The binder covers a largely hydrophobic surface on the HigA family addiction module antitoxin from Alphaproteobacteria. This surface runs from the target's N-terminal loop, across a patch of aliphatic and aromatic side chains, and along a helix that also carries charged and polar groups. Every structure and binding outcome here comes from prediction, and none has been measured.

Target sequence: MNLPKTEIARRLGISRQTLYDLIEERQPVTPAMALRLGRLFGNAPEFWANLQRDLDLRTLEVRMASELAAIESIAA

Starting binder sequence: SLTKELIEILKKLYKVQAEEDKNEETLIKAKNLEKAIDALYEESEELDEEESISYLQFKILMRLVKASIKVEIKILEQALEEEEKKKKKKKKQ

This is the structural model for those sequences.
Amino acid sequence: MNLPKTEIARRLGISRQTLYDLIEERQPVTPAMALRLGRLFGNAPEFWANLQRDLDLRTLEVRMASELAAIESIAA
Amino acid sequence: SLTKELIEILKKLYKVQAEEDKNEETLIKAKNLEKAIDALYEESEELDEEESISYLQFKILMRLVKASIKVEIKILEQALEEEEKKKKKKKKQ
């Protein structure tokens, strides 16, 4: 199915700029966006939300490495 | 299809992420995934289907998977660098 980006954005209920930002990695796939994408593409919203969640956690794992290393685990 | 190939890359990334040993072999696997997704991206740029719904789905998925591979490589590189620092510290003692 082929649709112009203006029509895709309209069906998602977002602006064209928001759609471009999503494609260009300038905006995360929020839970709200995961619901919209799941509706549009016909897949589970969790597919999108989990990918973004995993990316966010591992990105923060890198950024917060020193802070996390300073926390002593109780599970030892 | 391009989306199927991308999903296969994602499955391999999950295996790399689950690896307990952050070693050179695992880093090589992650770098091979980066090469695979870059090749897939170049293939997708030759398609005349930019208005396709399935191509949009592929582009959003590609973005997420590529970013995840890059972060995973960074995690593995940092772990190997930390091991190198420990080896140098022991030699100075």

The binder is a 93-residue minibinder whose third helix lies along this surface, with further contacts from the preceding loop and the first helix. Each candidate makes substitutions in the current lead, the best binder so far, which is initially the starting design.

What happens when Q57->Y, I60->E and I75->E are made together? The modelled interaction gets much weaker. In the starting design, binder Q57 rests on target F41 and W48, binder I60 on target L22, L37 and W48, and binder I75 on target R58 and V62. The candidate cannot be placed reliably on the target. Burying a charge at position 60 is a plausible cause, though the three effects cannot be separated.

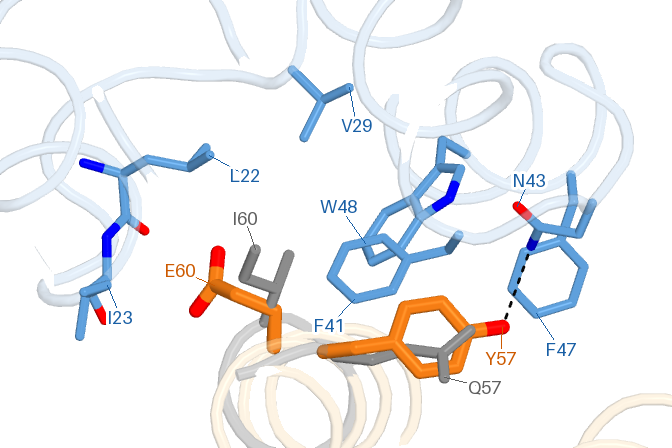
I60->E and Q57->Y near target L22, F41 and W48, with old side chains in gray, new ones in orange and target residues in blue. Each close-up shows one of several predicted models, with close polar atoms joined by dashes; the discussion ignores those that don't recur across predictions.

How does L64->F, in the third helix, affect binding? This candidate is predicted to bind more tightly and becomes the current lead. The leucine touches target V29, W48 and L51, whereas the phenylalanine gives up W48 and reaches target Q52 and L55 as well. The larger ring probably covers more of the target helix.

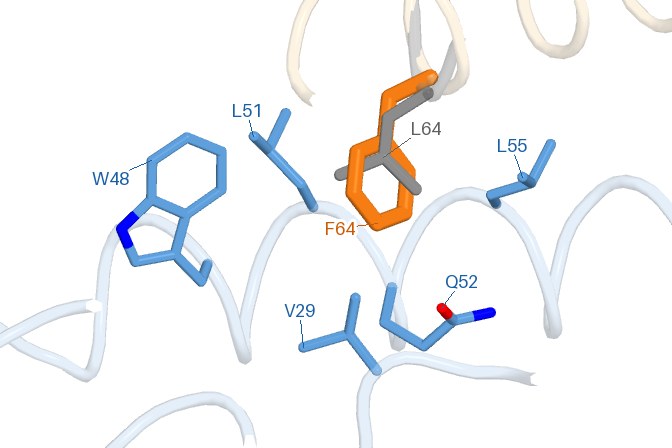
L64->F among target V29, W48, L51, Q52 and L55.

What does Q17->K do in the first helix? It is predicted to weaken binding. The glutamine only grazes target R58, and the lysine makes similarly faint contact with target D54 and R58. A positive charge near the arginine may be unwelcome, but such light contacts offer little evidence.

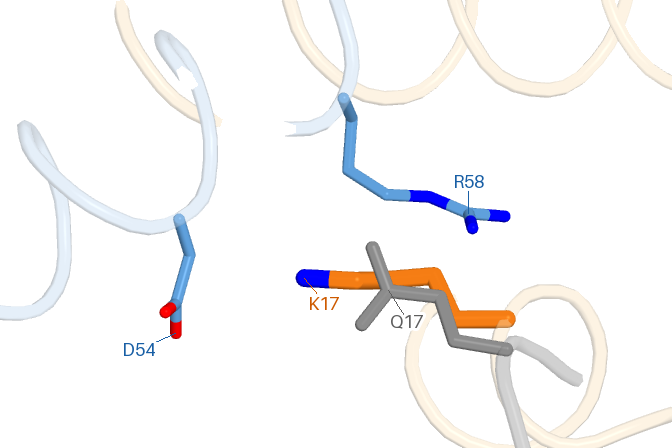
Q17->K beside target D54 and R58.

Does the loop substitution E50->D make a difference? It is computed to be strongly unfavorable. Both acids form a salt bridge with target K5, but the hydrogen bond from the binder's backbone to K5 disappears, and binder I53 stops packing against target M1. This suggests that the loop's placement matters beyond its charge.

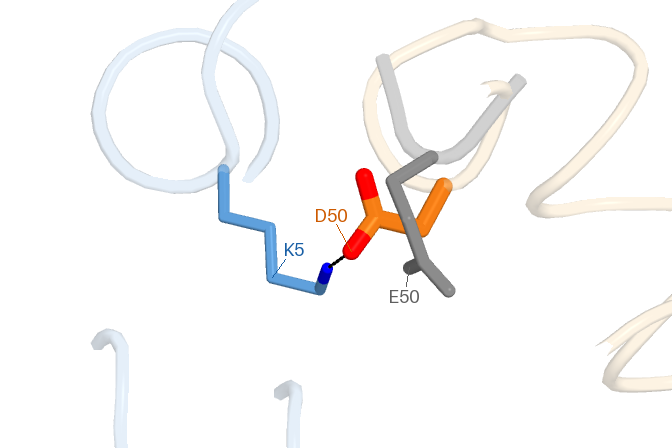
E50->D next to target K5.

How does a candidate with I7->F, S52->V and I60->N fare? It is predicted to bind far more weakly. Binder I7 originally just brushes target F47, and binder S52 target M1 and N2, while binder I60 nestles among target L22, L37, F41 and W48. No dependable bound arrangement emerges afterward. A polar amide in that hydrophobic pocket is the likeliest suspect, although it is not tested alone.

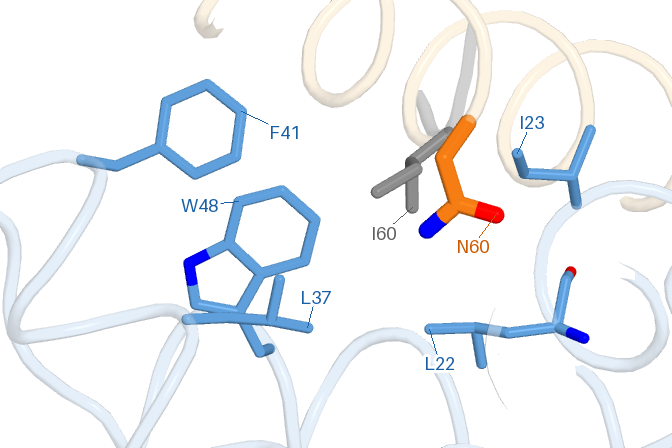
I60->N with target L22, I23, L37, F41 and W48.

What follows from combining E43->K, E51->D and F64->L? Predicted binding is essentially unchanged, and the current lead stays. Binder position 43 has no lasting target contact with either side chain. Binder D51 keeps the backbone hydrogen bond to target L3 but loses the packing on target L3 and P4, and binder L64 returns to target V29, W48 and L51. The contacts do not explain why giving up the phenylalanine costs nothing evident in this combination.

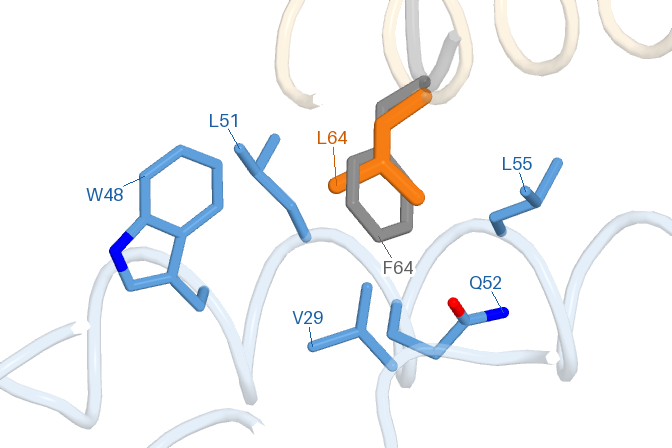
F64->L among target V29, W48, L51, Q52 and L55.

How does K74->Y, farther along the third helix, turn out? It is computed to be strongly unfavorable and is not kept. Both side chains rest on target V62, while binder V71 loses target T59 and binder E72 gains packing on target R58. These small shifts do not explain so large an effect.

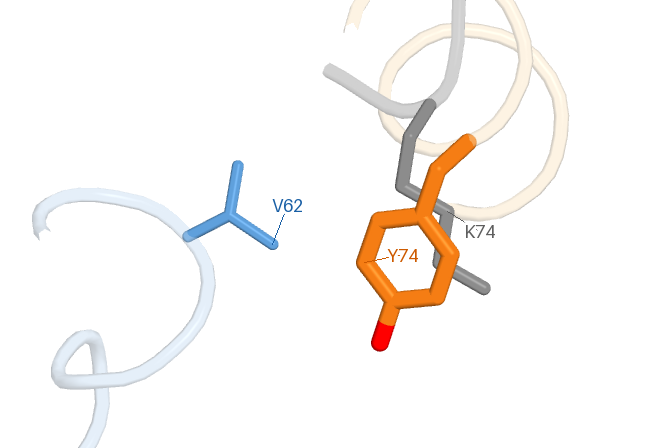
K74->Y next to target V62.

What is the effect of I7->L in the first helix? The modelled interaction gets weaker. A marginal contact with target F47 vanishes, and elsewhere binder I53 loses its packing on target M1, as does binder I60 on target L22. Moving the side chain's branch point may subtly alter how the binder's helices sit.

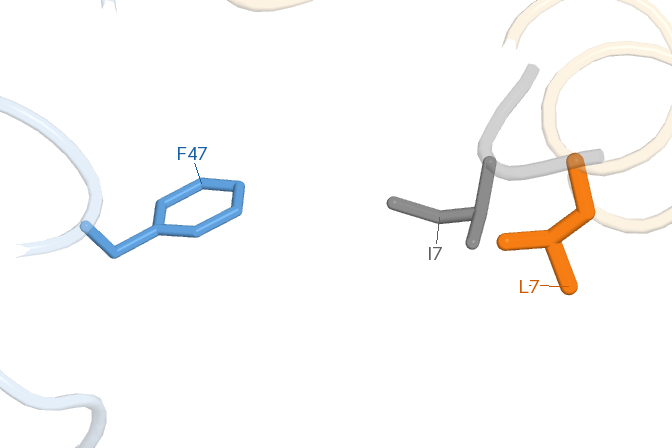
I7->L near target F47.

And the same exchange in the third helix, I60->L? The candidate is predicted to bind more weakly. Leucine retains target L22, L37, F41 and W48 and adds target I23, but packing is lost between binder E51 and target L3 and between binder I53 and target M1. The pocket seems to select for shape as well as hydrophobicity, so an extra neighbor need not mean a better fit.

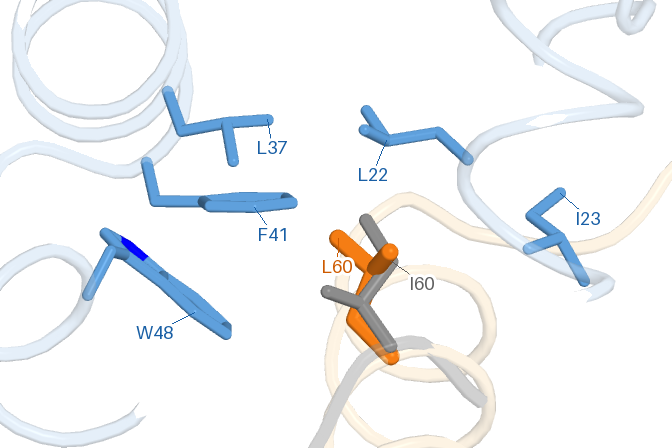
I60->L surrounded by target L22, I23, L37, F41 and W48.

Where do E51->H, K59->L and L61->V take the design? Together they are predicted to weaken binding greatly. Binder E51 pairs its backbone with target L3 and packs against target L3 and P4, whereas the histidine only skims target M1 and P4. Binder position 59 stays on target I23, and binder position 61 keeps target F47 while adding W48. The lost backbone pairing is the most conspicuous change, but no single substitution can be blamed.

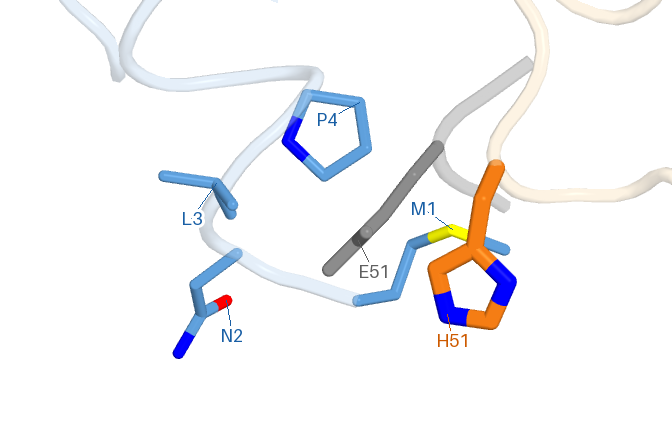
E51->H beside target M1, N2, L3 and P4.

What comes of E51->D, I53->V and S68->L? The modelled interaction gets stronger, and all three join F64 in the current lead. Binder S68 hardly reaches target L55, while the leucine lies against both D54 and L55 of the target. Binder D51 and V53 preserve their backbone hydrogen bonds to target L3 and M1, though they let go of target P4 and I8, respectively. Binder Q17 also gains a hydrogen bond to target D54. Added nonpolar coverage at position 68 is an attractive explanation, but the gain belongs to the set.

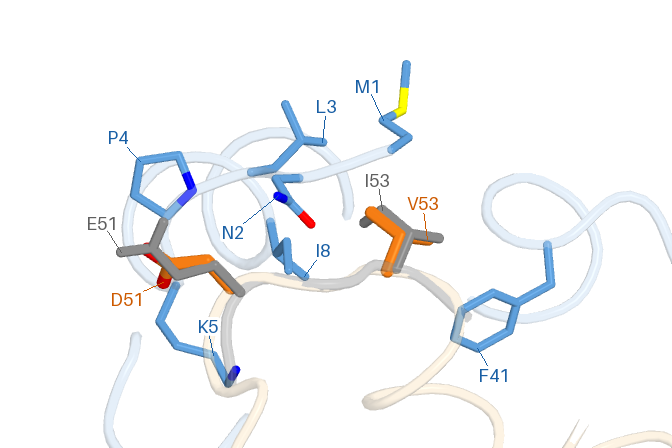
I53->V and E51->D with target M1, L3, P4, I8 and F41.

How do D51->T, F64->L and V71->W work out? The combination is computed to be unfavorable. Binder T51 holds the backbone bond to target L3 without packing there. The leucine at binder position 64 touches target W48 and L51, giving up target V29, Q52 and L55. Binder W71 trades target R58 for V62 and hydrogen bonds to target T59, while binder R63 loses its bond to target Q52. Reduced coverage around position 64 may contribute, although the same reversal is tolerated in an earlier combination.

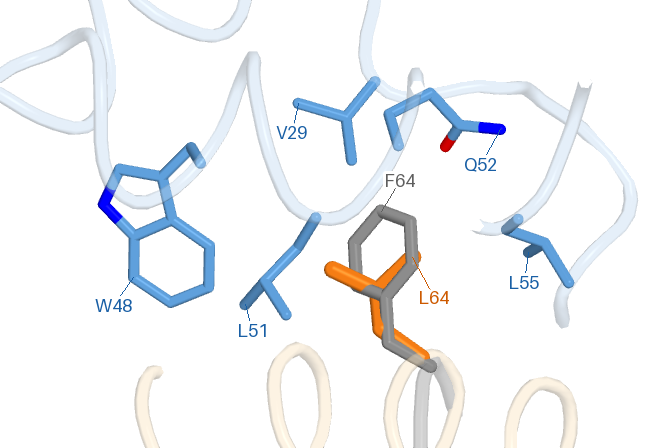
F64->L with target V29, W48, L51, Q52 and L55.

What if the binder takes E50->Q, K59->W and I60->Y? It is predicted to bind much more weakly. The isoleucine at binder position 60 contacts target F41 and W48, whereas the tyrosine meets target L22, I23, V29 and W48. Binder position 59 leaves target I23, and the backbone bonds from binder positions 50, 51 and 53 to target K5, L3 and M1 all disappear. The bulkier side chains may shift the helix and pull the loop away, though the loop substitution could also be responsible.

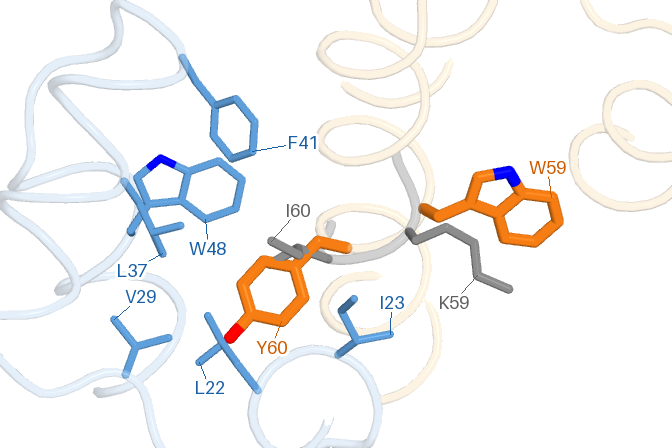
I60->Y and K59->W near target L22, I23, V29, F41 and W48.

What is the result of Q17->K, Q57->E and K90->P? The modelled interaction stays about as strong, so the current lead is kept. Binder K17 loses the hydrogen bond to target D54 and sits against the like-charged target R58, while binder Y14 picks up a bond to D54. Binder E57 remains on target F41 and W48 and adds a hydrogen bond to target N43. Binder position 90 makes no steady contact either way. The new bonds may offset the cost seen with Q17->K alone.

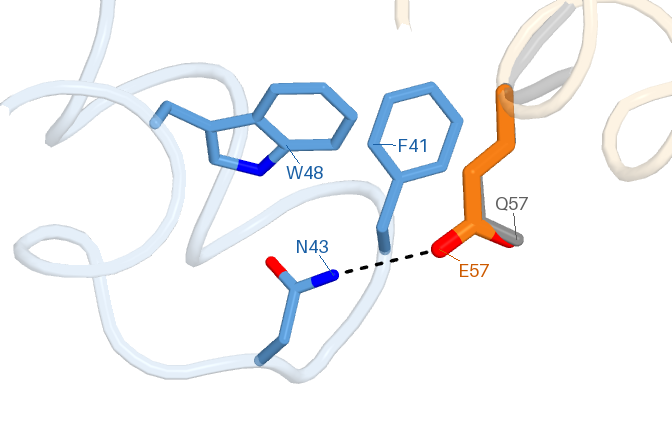
Q57->E beside target F41, N43 and W48.

How does the interface respond to L56->D? This substitution is predicted to weaken binding sharply. The leucine fits among target I8, L19, I23 and F41, and the aspartate keeps only I8. A short, charged side chain probably leaves this hydrophobic pocket underfilled while paying to shed its water.

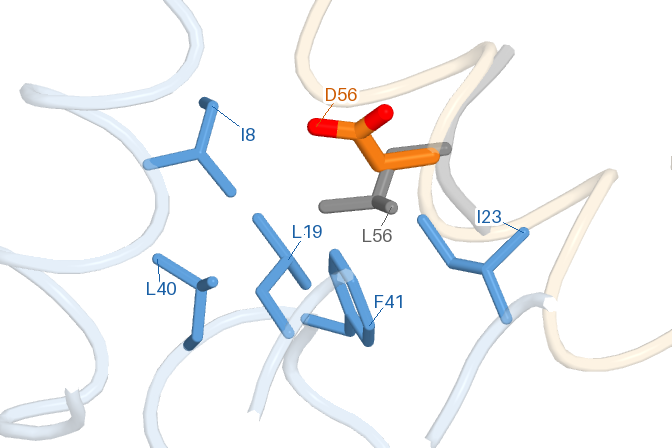
L56->D among target I8, L19, I23, L40 and F41.

What does E50->P do to the design? It is computed to be roughly neutral and is not carried forward. In the current lead, binder E50 engages target K5 through a backbone hydrogen bond, and proline preserves it. Set beside E50->D, which keeps the charge but loses that bond, this suggests that backbone geometry counts for more here than an acidic side chain.

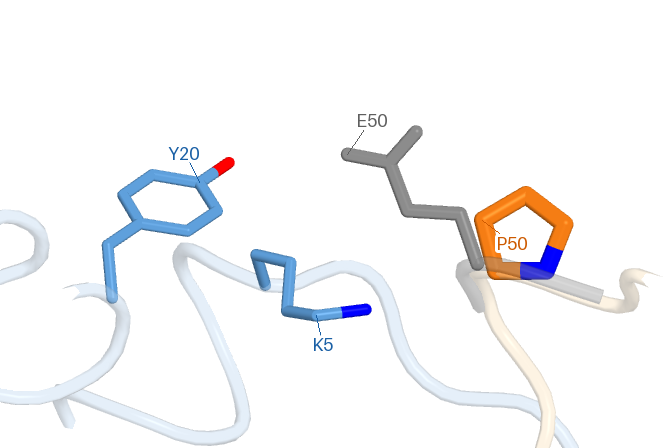
E50->P with target K5 and Y20.

How do S52->L, L68->Y and V71->D compare with the current lead? The modelled interaction gets far weaker. Binder position 52 goes from grazing target M1 and N2 to packing against target P4 and I8, and the loop's backbone bonds to target K5 and L3 are lost. Binder Y68 keeps target D54 but exchanges L55 for R58. Binder D71 stays on target R58 and T59, adding target V62 and hydrogen bonds to T59. These additions apparently cannot make up for the displaced loop and lost packing, though the individual effects are unresolved.

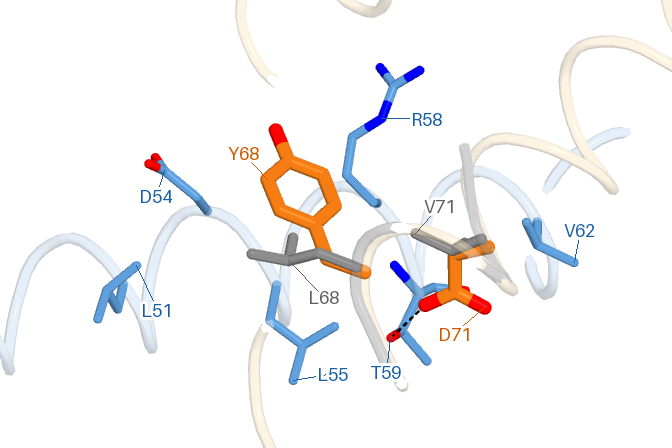
V71->D and L68->Y along target D54, L55, R58, T59 and V62.

The best design overall carries E51->D, I53->V, L64->F and S68->L. It is predicted to bind more tightly than the starting design, with a confidently modelled interface.

Final binder sequence: SLTKELIEILKKLYKVQAEEDKNEETLIKAKNLEKAIDALYEESEELDEEDSVSYLQFKILMRFVKALIKVEIKILEQALEEEEKKKKKKKKQ

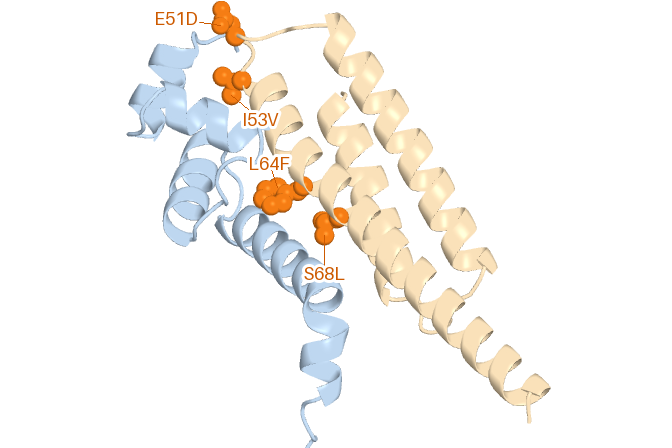
The whole final complex, with the target in pale blue, the binder in pale orange and side chains that differ from the start as orange spheres.

Against this target, the predictions favor a binder that pairs a precisely placed loop with a closely fitted hydrophobic helix. Binder positions 50, 51 and 53 should keep their backbone hydrogen bonds to target K5, L3 and M1, which several different side chains can support. In the central patch, the models prefer leucine at binder position 56 and isoleucine at 60. Phenylalanine at 64 covers target V29, L51, Q52 and L55, and leucine at 68, favored as part of a set, extends that coverage. Around this core, binder R63 hydrogen bonds to the target backbone and target Q52, binder Q17 to target D54, and binder E72 forms a salt bridge with target R58.

The predictions disfavor aspartate at binder position 56, every replacement tried at 60 (alone or in combination), and changes that break the loop's backbone bonds. They also counsel care at the edges, where leucine at binder position 7, lysine at 17 and tyrosine at 74 each weaken modelled binding when introduced alone.